Designing an antibody Fv against a YozE SAM-like protein

An arginine stands on one helix of the target, a YozE SAM-like domain-containing protein from Bacillales, in a site otherwise rich in acidic and aromatic side chains. All structures and binding effects described here come from computation, not experiment.

Target sequence: MLTYKEWLLKFINVDLPIGDIAKEVSVDPNFPNVKDYESIFSYLEGNHTSDSFMRVFEYSYKMYFDSTQK

Starting design: VH: EVQLVQSGAEVKKPGESLKISCKGSGYTSTKVKMGWVRQMPGKGLEWMGDIRLLSSKTTYSEKFKVQVTISADKSISTAYLQWSSLKASDTAMYYCAREYRDKEDFPSIPYAYWGQGTLVTVSS VL: DIVMTQTPLSLSVTPGQPASISCRSSQSLEHPLTPDQLHWYLQKPGQSPQLLIYKASNRASGVPDRFSGSGSGTDFTLKISRVEAEDVGVYYCSQDYTDVITFGQGTKVEIK

Predicted starting complex, target first:
Amino acid sequence: MLTYKEWLLKFINVDLPIGDIAKEVSVDPNFPNVKDYESIFSYLEGNHTSDSFMRVFEYSYKMYFDSTQK
Amino acid sequence: EVQLVQSGAEVKKPGESLKISCKGSGYTSTKVKMGWVRQMPGKGLEWMGDIRLLSSKTTYSEKFKVQVTISADKSISTAYLQWSSLKASDTAMYYCAREYRDKEDFPSIPYAYWGQGTLVTVSS
Amino acid sequence: DIVMTQTPLSLSVTPGQPASISCRSSQSLEHPLTPDQLHWYLQKPGQSPQLLIYKASNRASGVPDRFSGSGSGTDFTLKISRVEAEDVGVYYCSQDYTDVITFGQGTKVEIK
């Protein structure tokens, strides 16, 4: 089952905000390669991520969760 | 039930320091921000800044970032607003506010809870 | 900073009549993946502000359904379908689209 990072990177060439997140994540060697929402949220919080990026993460994670059947 | 209880009214002189507090109760999530809002007598609401409880990341309004310090102690669910040197123009009501986060709603609900306000009077 | 402009600044309403408040942002609050980050608060006389509407159109817990929010991008509206005496106070719009939160200047609603 795909992790959030693996799922997200499938959109790296899409000319939409989801592709921009994918590009940002692709250049971060420490971005958690896990399924777990809490681990990713804590990582982003610990990195002082902007509110706009955090918000995009939260809504795209919901898309990931819904598309991969939990 | 979620409640925010602020420290009591203050009467101060110019040049004095002050630290006021906002203690939250009735919730478990730390994935929220707590913010401070100023209201000068007869005026509207001015956002001063906030703090993310989990990471302690602070963000300030440009107007206030040199004038105040925002901090938190998440072990007691308390945020603080602090001045090193008060001015008469700091006379105002100060509100704290807090986001709400439901387990099934990944994004938070902005400033769902507000404290009762702390009146600060600075006069010579 | 995103400037939030409310109109009107003052509104006098006959009880039972509708009221409408406009909020305009200096830049778009739209994003394709997220709701518009536009919120409405009410400050009743002598009280703390309270959240009425969040993310343009969602009523906060305990808010009567006579309150509704609409709009997108730069133009937002708060409507009260039938104003009651308990609705008096100052209404503020606010954005948290950026890390810096800003409020509109407020709209005072009173009963005539």
């Amino acid at each position: 089952m795909l992790t959030y990072k693996e799922w997200l990177l499938k959109f790296i060439n899409v000319d939409l905000p989801i592709g921009d997140i994918a590009k940002e994540v692709s250049v971060d060697p420490n971005f958690p390669n896990v399924k777990d929402y809490e681990s990713i949220f804590s990582y982003l919080e610990g990195n002082h991520t902007s509110d706009s990026f955090m918000r995009v993460f939260e809504y795209s994670y919901k898309m990931y969760f819904d598309s991969t059947q939990k | 039930e979620v409640q925010l209880v602020q420290s009591g009214a203050e009467v101060k002189k110019p040049g004095e320091s002050l630290k006021i507090s906002c203690k939250g109760s009735g919730y478990t999530s730390t994935k929220v921000k707590m913010g401070w809002v100023r209201q000068m007598p007869g005026k509207g609401l001015e956002w001063m800044g906030d703090i993310r409880l989990l990471s302690s990341k602070t963000t300030y309004s440009e107007k206030f970032k040199v004038q105040v310090t925002i901090s938190a102690d998440k072990s007691i669910s308390t945020a603080y607003l602090q001045w090193s040197s008060l001015k008469a123009s700091d006379t105002a009501m100060y509100y704290c506010a807090r986001e709400y986060r439901d387990k099934e709603d990944f994004p938070s609900i902005p400033y769902a809870y507000w404290g009762q306000g702390t009146l600060v009077t600075v006069s010579s | 900073d995103i400037v939030m402009t409310q109109t009107p600044l003052s509104l006098s309403v006959t009880p039972g009549q509708p009221a409408s408040i406009s909020c305009r942002s200096s830049q778009s609050l739209e994003h394709p993946l997220t709701p518009d980050q536009l919120h409405w608060y009410l400050q009743k006389p002598g009280q703390s502000p309270q959240l009425l509407i969040y993310k343009a159109s969602n009523r906060a817990s305990g808010v009567p359904d006579r309150f509704s929010g609409s709009g997108s991008g730069t133009d937002f509206t708060l409507k009260i379908s039938r104003v009651e005496a308990e609705d008096v106070g100052v209404y503020y719009c606010s954005q948290d689209y950026t890390d810096v939160i800003t409020f509109g200047q407020g709209t005072k609603v009173e009963i005539k």

Numbering runs sequentially along each chain, not by an antibody scheme. Binder residues are marked heavy-chain or light-chain, and unmarked residues belong to the target. Each step mutates the parent, the best design so far.

Q: Heavy-chain K57 hydrogen-bonds to the backbone of H48 and T49, heavy-chain F106 rests against K62, and light-chain D99 touches S50 and D51. With heavy-chain K to Q at position 57, heavy-chain F to H at position 106 and light-chain D to T at position 99, does predicted binding match, exceed or fall short of the parent's?

A: It falls far short, and the parent stays. The variant has no reliable modelled placement, so contacts cannot show which mutation is responsible.

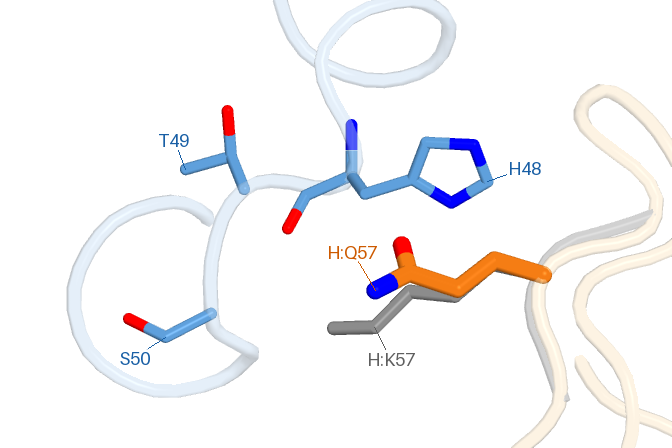
Heavy-chain K to Q at position 57, overlaid on the parent's pose, with the old side chain gray, the new one orange and target H48, T49 and S50 blue. In every panel, a dashed line is a polar contact in that particular model; the description keeps to bonds found in a majority of the models.

Q: Light-chain D96 and Y97 hydrogen-bond to R55 through their backbones. Are D to G at position 96 and Y to N at position 97 likely to strengthen binding?

A: No, they are predicted to weaken it, and the binding geometry becomes uncertain. Backbone bonds need no particular side chain, but these replacements, flexible glycine among them, may unsettle the loop that presents them.

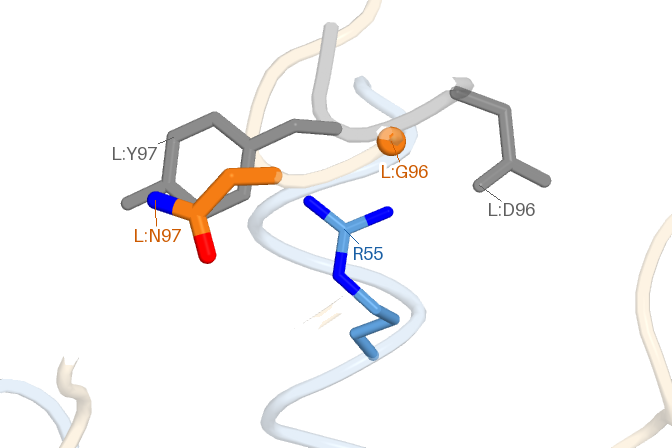
Light-chain D to G at position 96 and Y to N at position 97, with target R55.

Q: Heavy-chain S55 sits against E45 and hydrogen-bonds to it. Is the variant with S to I at position 55 worse at binding?

A: Yes, it is predicted to be far worse, with no dependable fit to the target. Isoleucine lacks the hydroxyl and probably pushes a bulky nonpolar group against the carboxylate.

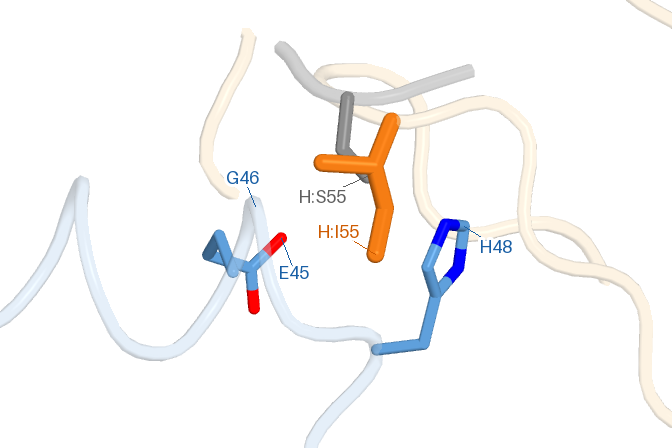
Heavy-chain S to I at position 55, with target E45, G46 and H48.

Q: Heavy-chain P107, in CDR-H3, lies against E58 and Y59. Does P to V at position 107 make binding tighter or looser?

A: Tighter, by prediction, and this variant becomes the parent. Valine keeps the same partners, while heavy-chain F106 gains a backbone hydrogen bond to Y37 and contact with F65, and heavy-chain R52 reaches M54. Removing proline's constraint may let the loop settle more closely.

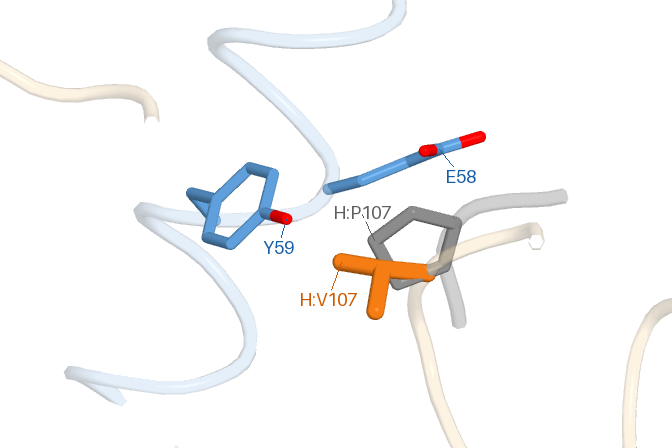
Heavy-chain P to V at position 107, with target E58 and Y59.

Q: Light-chain P32, in CDR-L1, leans on P17. With P to V at position 32, would binding suffer?

A: Yes, predicted binding suffers. Valine meets L16 and I18 instead, the binder shifts, and some heavy-chain packing against E38 and E45 disappears. This proline may hold a useful loop shape, so the same swap can help one loop and hurt another.

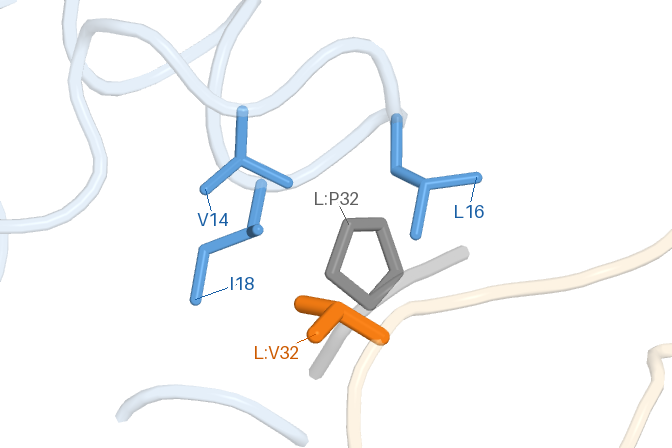
Light-chain P to V at position 32, with the parent overlaid on the new pose near target V14, L16 and I18.

Q: Heavy-chain F106 nestles among Y37, Y61, K62 and F65. With F to R at position 106, does the variant retain, exceed or fall short of the parent's binding?

A: It falls far short in the prediction, and no convincing complex emerges. A mostly aromatic patch bordered by a lysine probably suits a neutral ring much better than a positive charge.

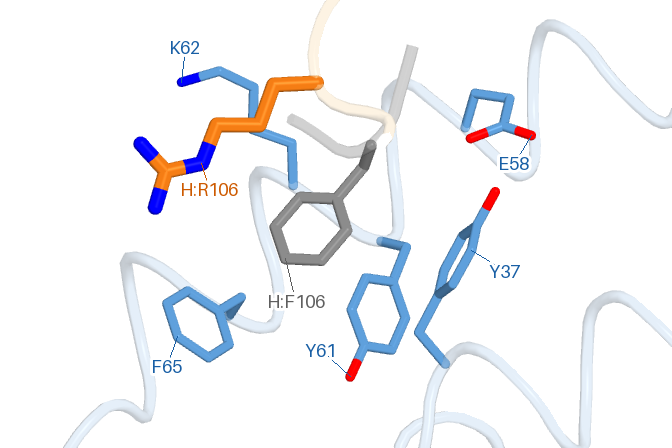
Heavy-chain F to R at position 106, with target Y37, Y61, K62 and F65.

Q: Light-chain K55, in CDR-L2, hydrogen-bonds to Y59. Is K to Y at position 55 likely to strengthen binding?

A: No, it is expected to weaken it. The tyrosine finds no lasting partner. Losing the bond to Y59 is a plausible cause, even though heavy-chain K103 gains a salt bridge to E38.

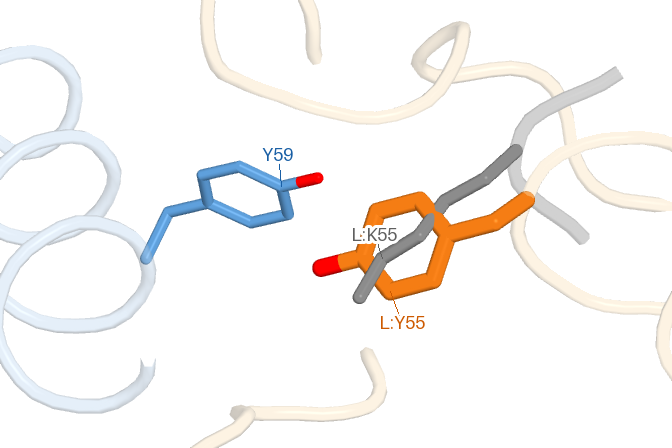
Light-chain K to Y at position 55, with target Y59.

Q: Heavy-chain L54 touches F41, S42 and E45, while light-chain D99 bonds to the backbone of D51 despite their like charges. Is a variant with heavy-chain L to F at position 54 and light-chain D to S at position 99 worse at binding?

A: Yes, it is computed to be worse. Phenylalanine keeps S42 and E45 but loses F41. Serine still touches D51 and removes the repulsion, but gives up the hydrogen bond. Either loss could matter.

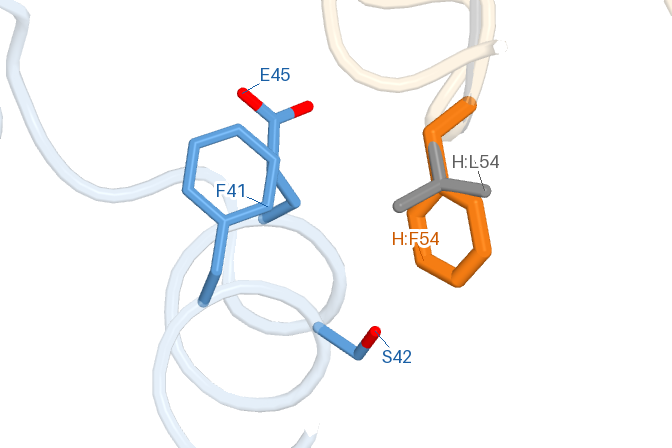
Heavy-chain L to F at position 54, with target F41, S42 and E45.

Q: Heavy-chain K31 forms a salt bridge with E38 and touches F41, and light-chain T34 meets R55, V56 and Y59. With heavy-chain K to R at position 31 and light-chain T to Y at position 34, is the target held more tightly or more loosely?

A: More tightly, as modelled, and both mutations pass into the parent. Arginine keeps lysine's contacts and adds a hydrogen bond to S42. Tyrosine lies against R55 and Y59, and light-chain D96 gains a salt bridge to R55. The added polar contacts may explain the gain, but neither mutation can be credited alone.

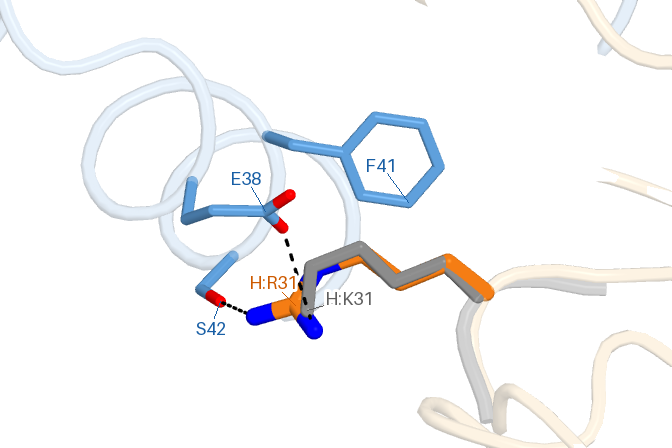
Heavy-chain K to R at position 31, with target E38, F41 and S42.

Q: Light-chain D36, in CDR-L1, has no consistent contact with the target. With D to A at position 36, would binding suffer?

A: No, predicted binding holds about steady, and the parent is kept. Alanine also stays clear of the target, which suggests that this side chain contributes little.

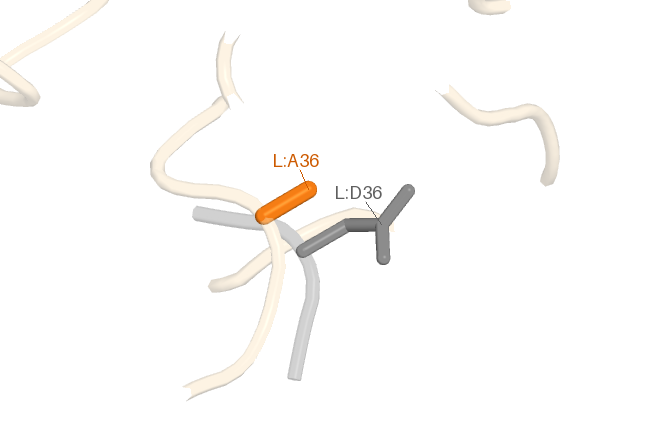
Light-chain D to A at position 36, with no target residue near enough to draw.

Q: Heavy-chain R31 engages E38, F41 and S42, heavy-chain F106 occupies the aromatic patch, and light-chain Y34 touches R55 and Y59. How does binding compare with the parent's after heavy-chain R to L at position 31, heavy-chain F to Y at position 106 and light-chain Y to T at position 34?

A: It is predicted to fall short. Leucine keeps the packing but loses the E38 salt bridge and S42 bond, and the new tyrosine loses K62. Threonine keeps R55 and Y59, although the salt bridge from light-chain D96 to R55 disappears. The cost may be shared.

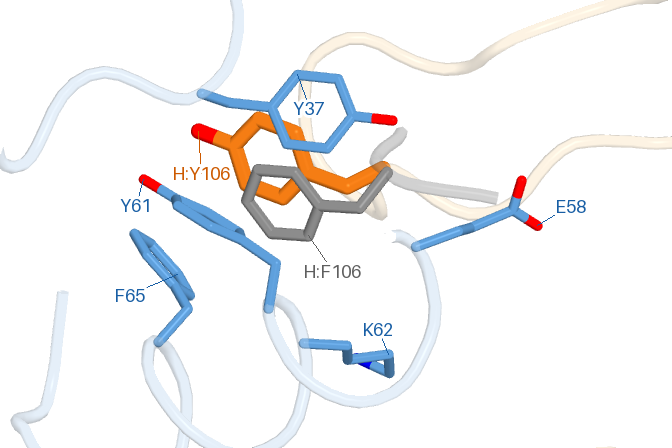
Heavy-chain F to Y at position 106, with target Y37, Y61, K62 and F65.

Q: Light-chain Y34 rests against R55 and Y59. Is Y to M at position 34 likely to strengthen binding?

A: No, modelled binding weakens. Methionine reaches the same residues, but light-chain L33 loses V56. A flat ring may support the arginine and tyrosine better than a flexible chain does.

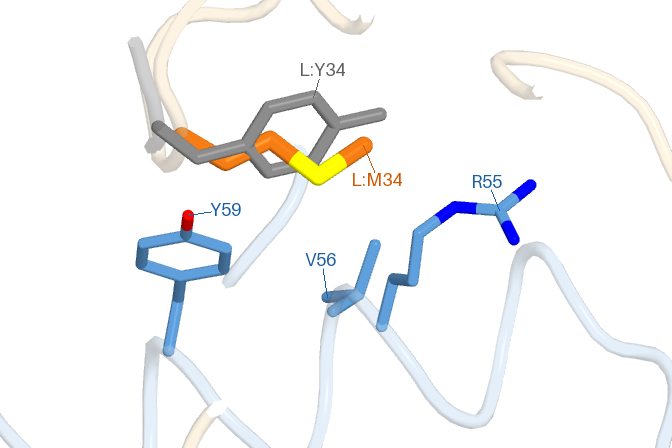
Light-chain Y to M at position 34, with target R55, V56 and Y59.

Q: Heavy-chain R31 contacts E38, F41 and S42, and heavy-chain V107 contacts E58 and Y59. Is a variant with R to N at position 31 and V to L at position 107 worse at binding?

A: Yes, the prediction is worse. Asparagine retains only F41, while leucine adds K62 to valine's partners. The lost bonds to E38 and S42 offer a likely explanation, though the paired mutations leave that unproven.

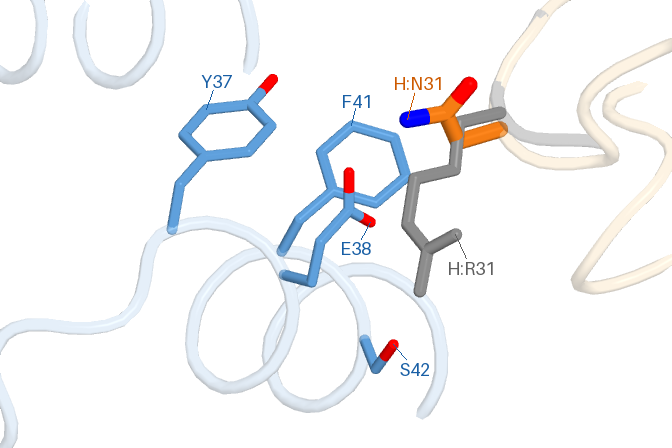
Heavy-chain R to N at position 31, with target Y37, E38, F41 and S42.

Q: Heavy-chain V107 sits against E58 and Y59, and light-chain D99 touches D51 and hydrogen-bonds to S52. Do heavy-chain V to F at position 107 and light-chain D to H at position 99 tighten or loosen binding?

A: Neither; computed binding is about the same, and the parent stays. Phenylalanine adds K62. Histidine touches D51 and R55, shedding both the repulsion and the S52 bonds, so gains and losses may cancel.

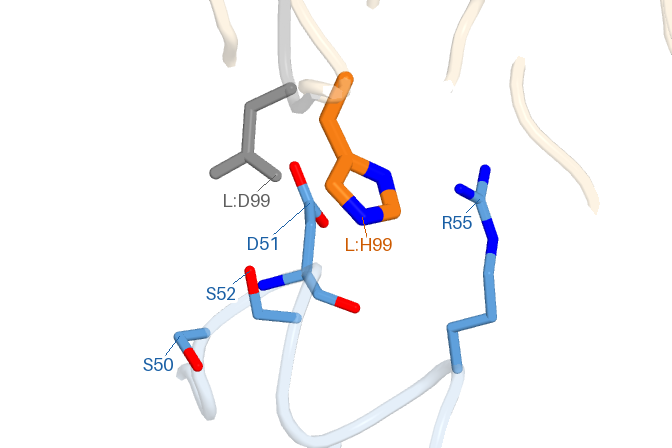
Light-chain D to H at position 99, with target S50, D51, S52 and R55.

Q: Heavy-chain F106 contacts Y37, Y61, K62 and F65, and light-chain D99 contacts D51 and S52. With heavy-chain F to Y at position 106 and light-chain D to V at position 99, would binding suffer?

A: Yes, it is expected to suffer. Tyrosine again loses K62, and valine touches D51 without bonding to S52. Either change could be responsible.

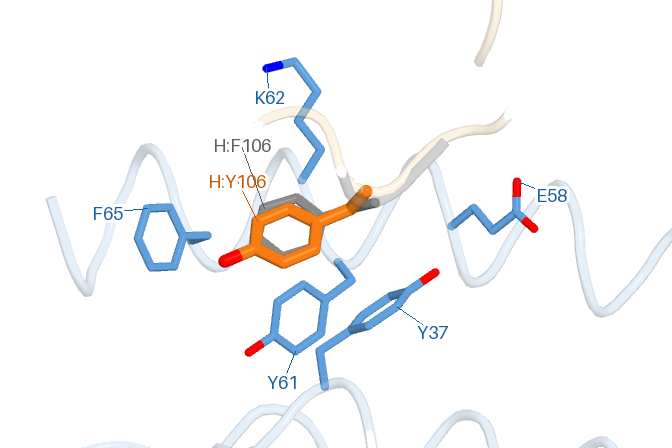
Heavy-chain F to Y at position 106, with target Y37, E58, Y61, K62 and F65.

Q: Heavy-chain L54, in CDR-H2, touches S42 and E45, while heavy-chain S29 and Y100 have no regular target partners. With S to D at position 29, L to R at position 54 and Y to D at position 100, does binding match, exceed or fall short of the parent's?

A: It is predicted to exceed it, and all three mutations are kept. Arginine forms salt bridges with E38 and E45 and a hydrogen bond to S42, while heavy-chain R52 lets go of E45. Neither aspartate makes a stable target contact. A positive charge plausibly suits this acidic helix face, but its effect is not isolated from theirs.

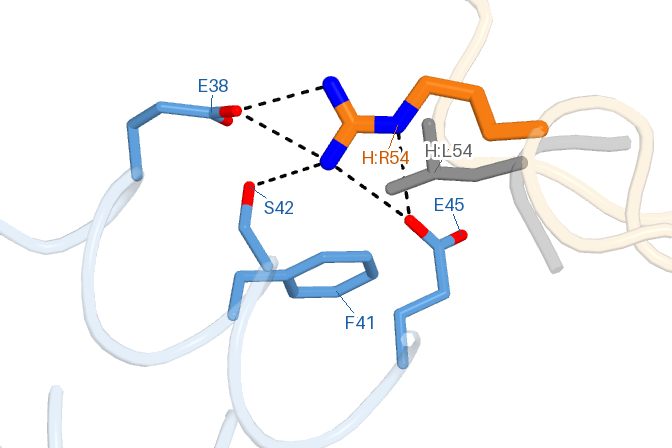
Heavy-chain L to R at position 54, with target E38, F41, S42 and E45.

This variant is the best overall, predicted to bind far better than the start, with moderate confidence in its modelled interface. It differs from the start in carrying heavy-chain D29, R31, R54, D100 and V107 and light-chain Y34.

Final design: VH: EVQLVQSGAEVKKPGESLKISCKGSGYTDTRVKMGWVRQMPGKGLEWMGDIRLRSSKTTYSEKFKVQVTISADKSISTAYLQWSSLKASDTAMYYCAREDRDKEDFVSIPYAYWGQGTLVTVSS VL: DIVMTQTPLSLSVTPGQPASISCRSSQSLEHPLYPDQLHWYLQKPGQSPQLLIYKASNRASGVPDRFSGSGSGTDFTLKISRVEAEDVGVYYCSQDYTDVITFGQGTKVEIK

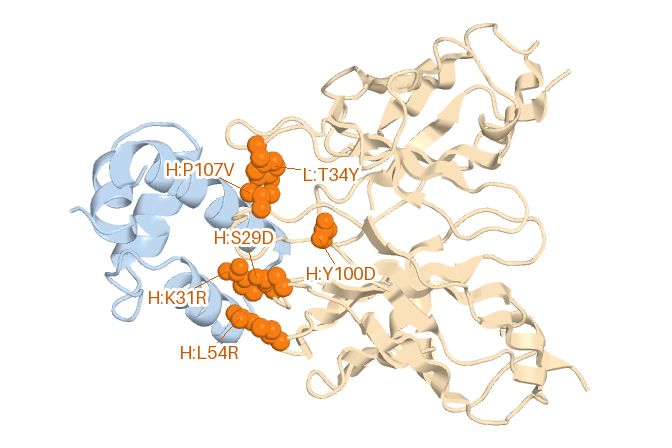
The final complex, with the target pale blue, the binder pale orange and side chains that differ from the start as orange spheres.

Against this target, the predictions favor long, positive side chains facing the acidic residues. Heavy-chain R31 and R54 cover E38 and E45, although each arrives with other mutations. Heavy-chain K33 and R52 pair with D51 and heavy-chain R101 with E58, though these are never varied. Beside E45, the small, polar heavy-chain S55 is strongly preferred to isoleucine.

They also favor phenylalanine at heavy-chain position 106 for the Y37, Y61 and F65 patch, with valine rather than proline next to it. Around R55 and Y59, they favor the ring of light-chain Y34, the hydrogen bond from light-chain K55, and an intact loop at light-chain D96 and Y97.

The predictions argue against arginine in the aromatic patch and valine in place of light-chain P32. Less directly, they discourage removing the charge at heavy-chain position 31. Nor does every apparent repulsion need repair: light-chain D99 sits near D51 but also makes hydrogen bonds, and no variant that replaces it improves predicted binding.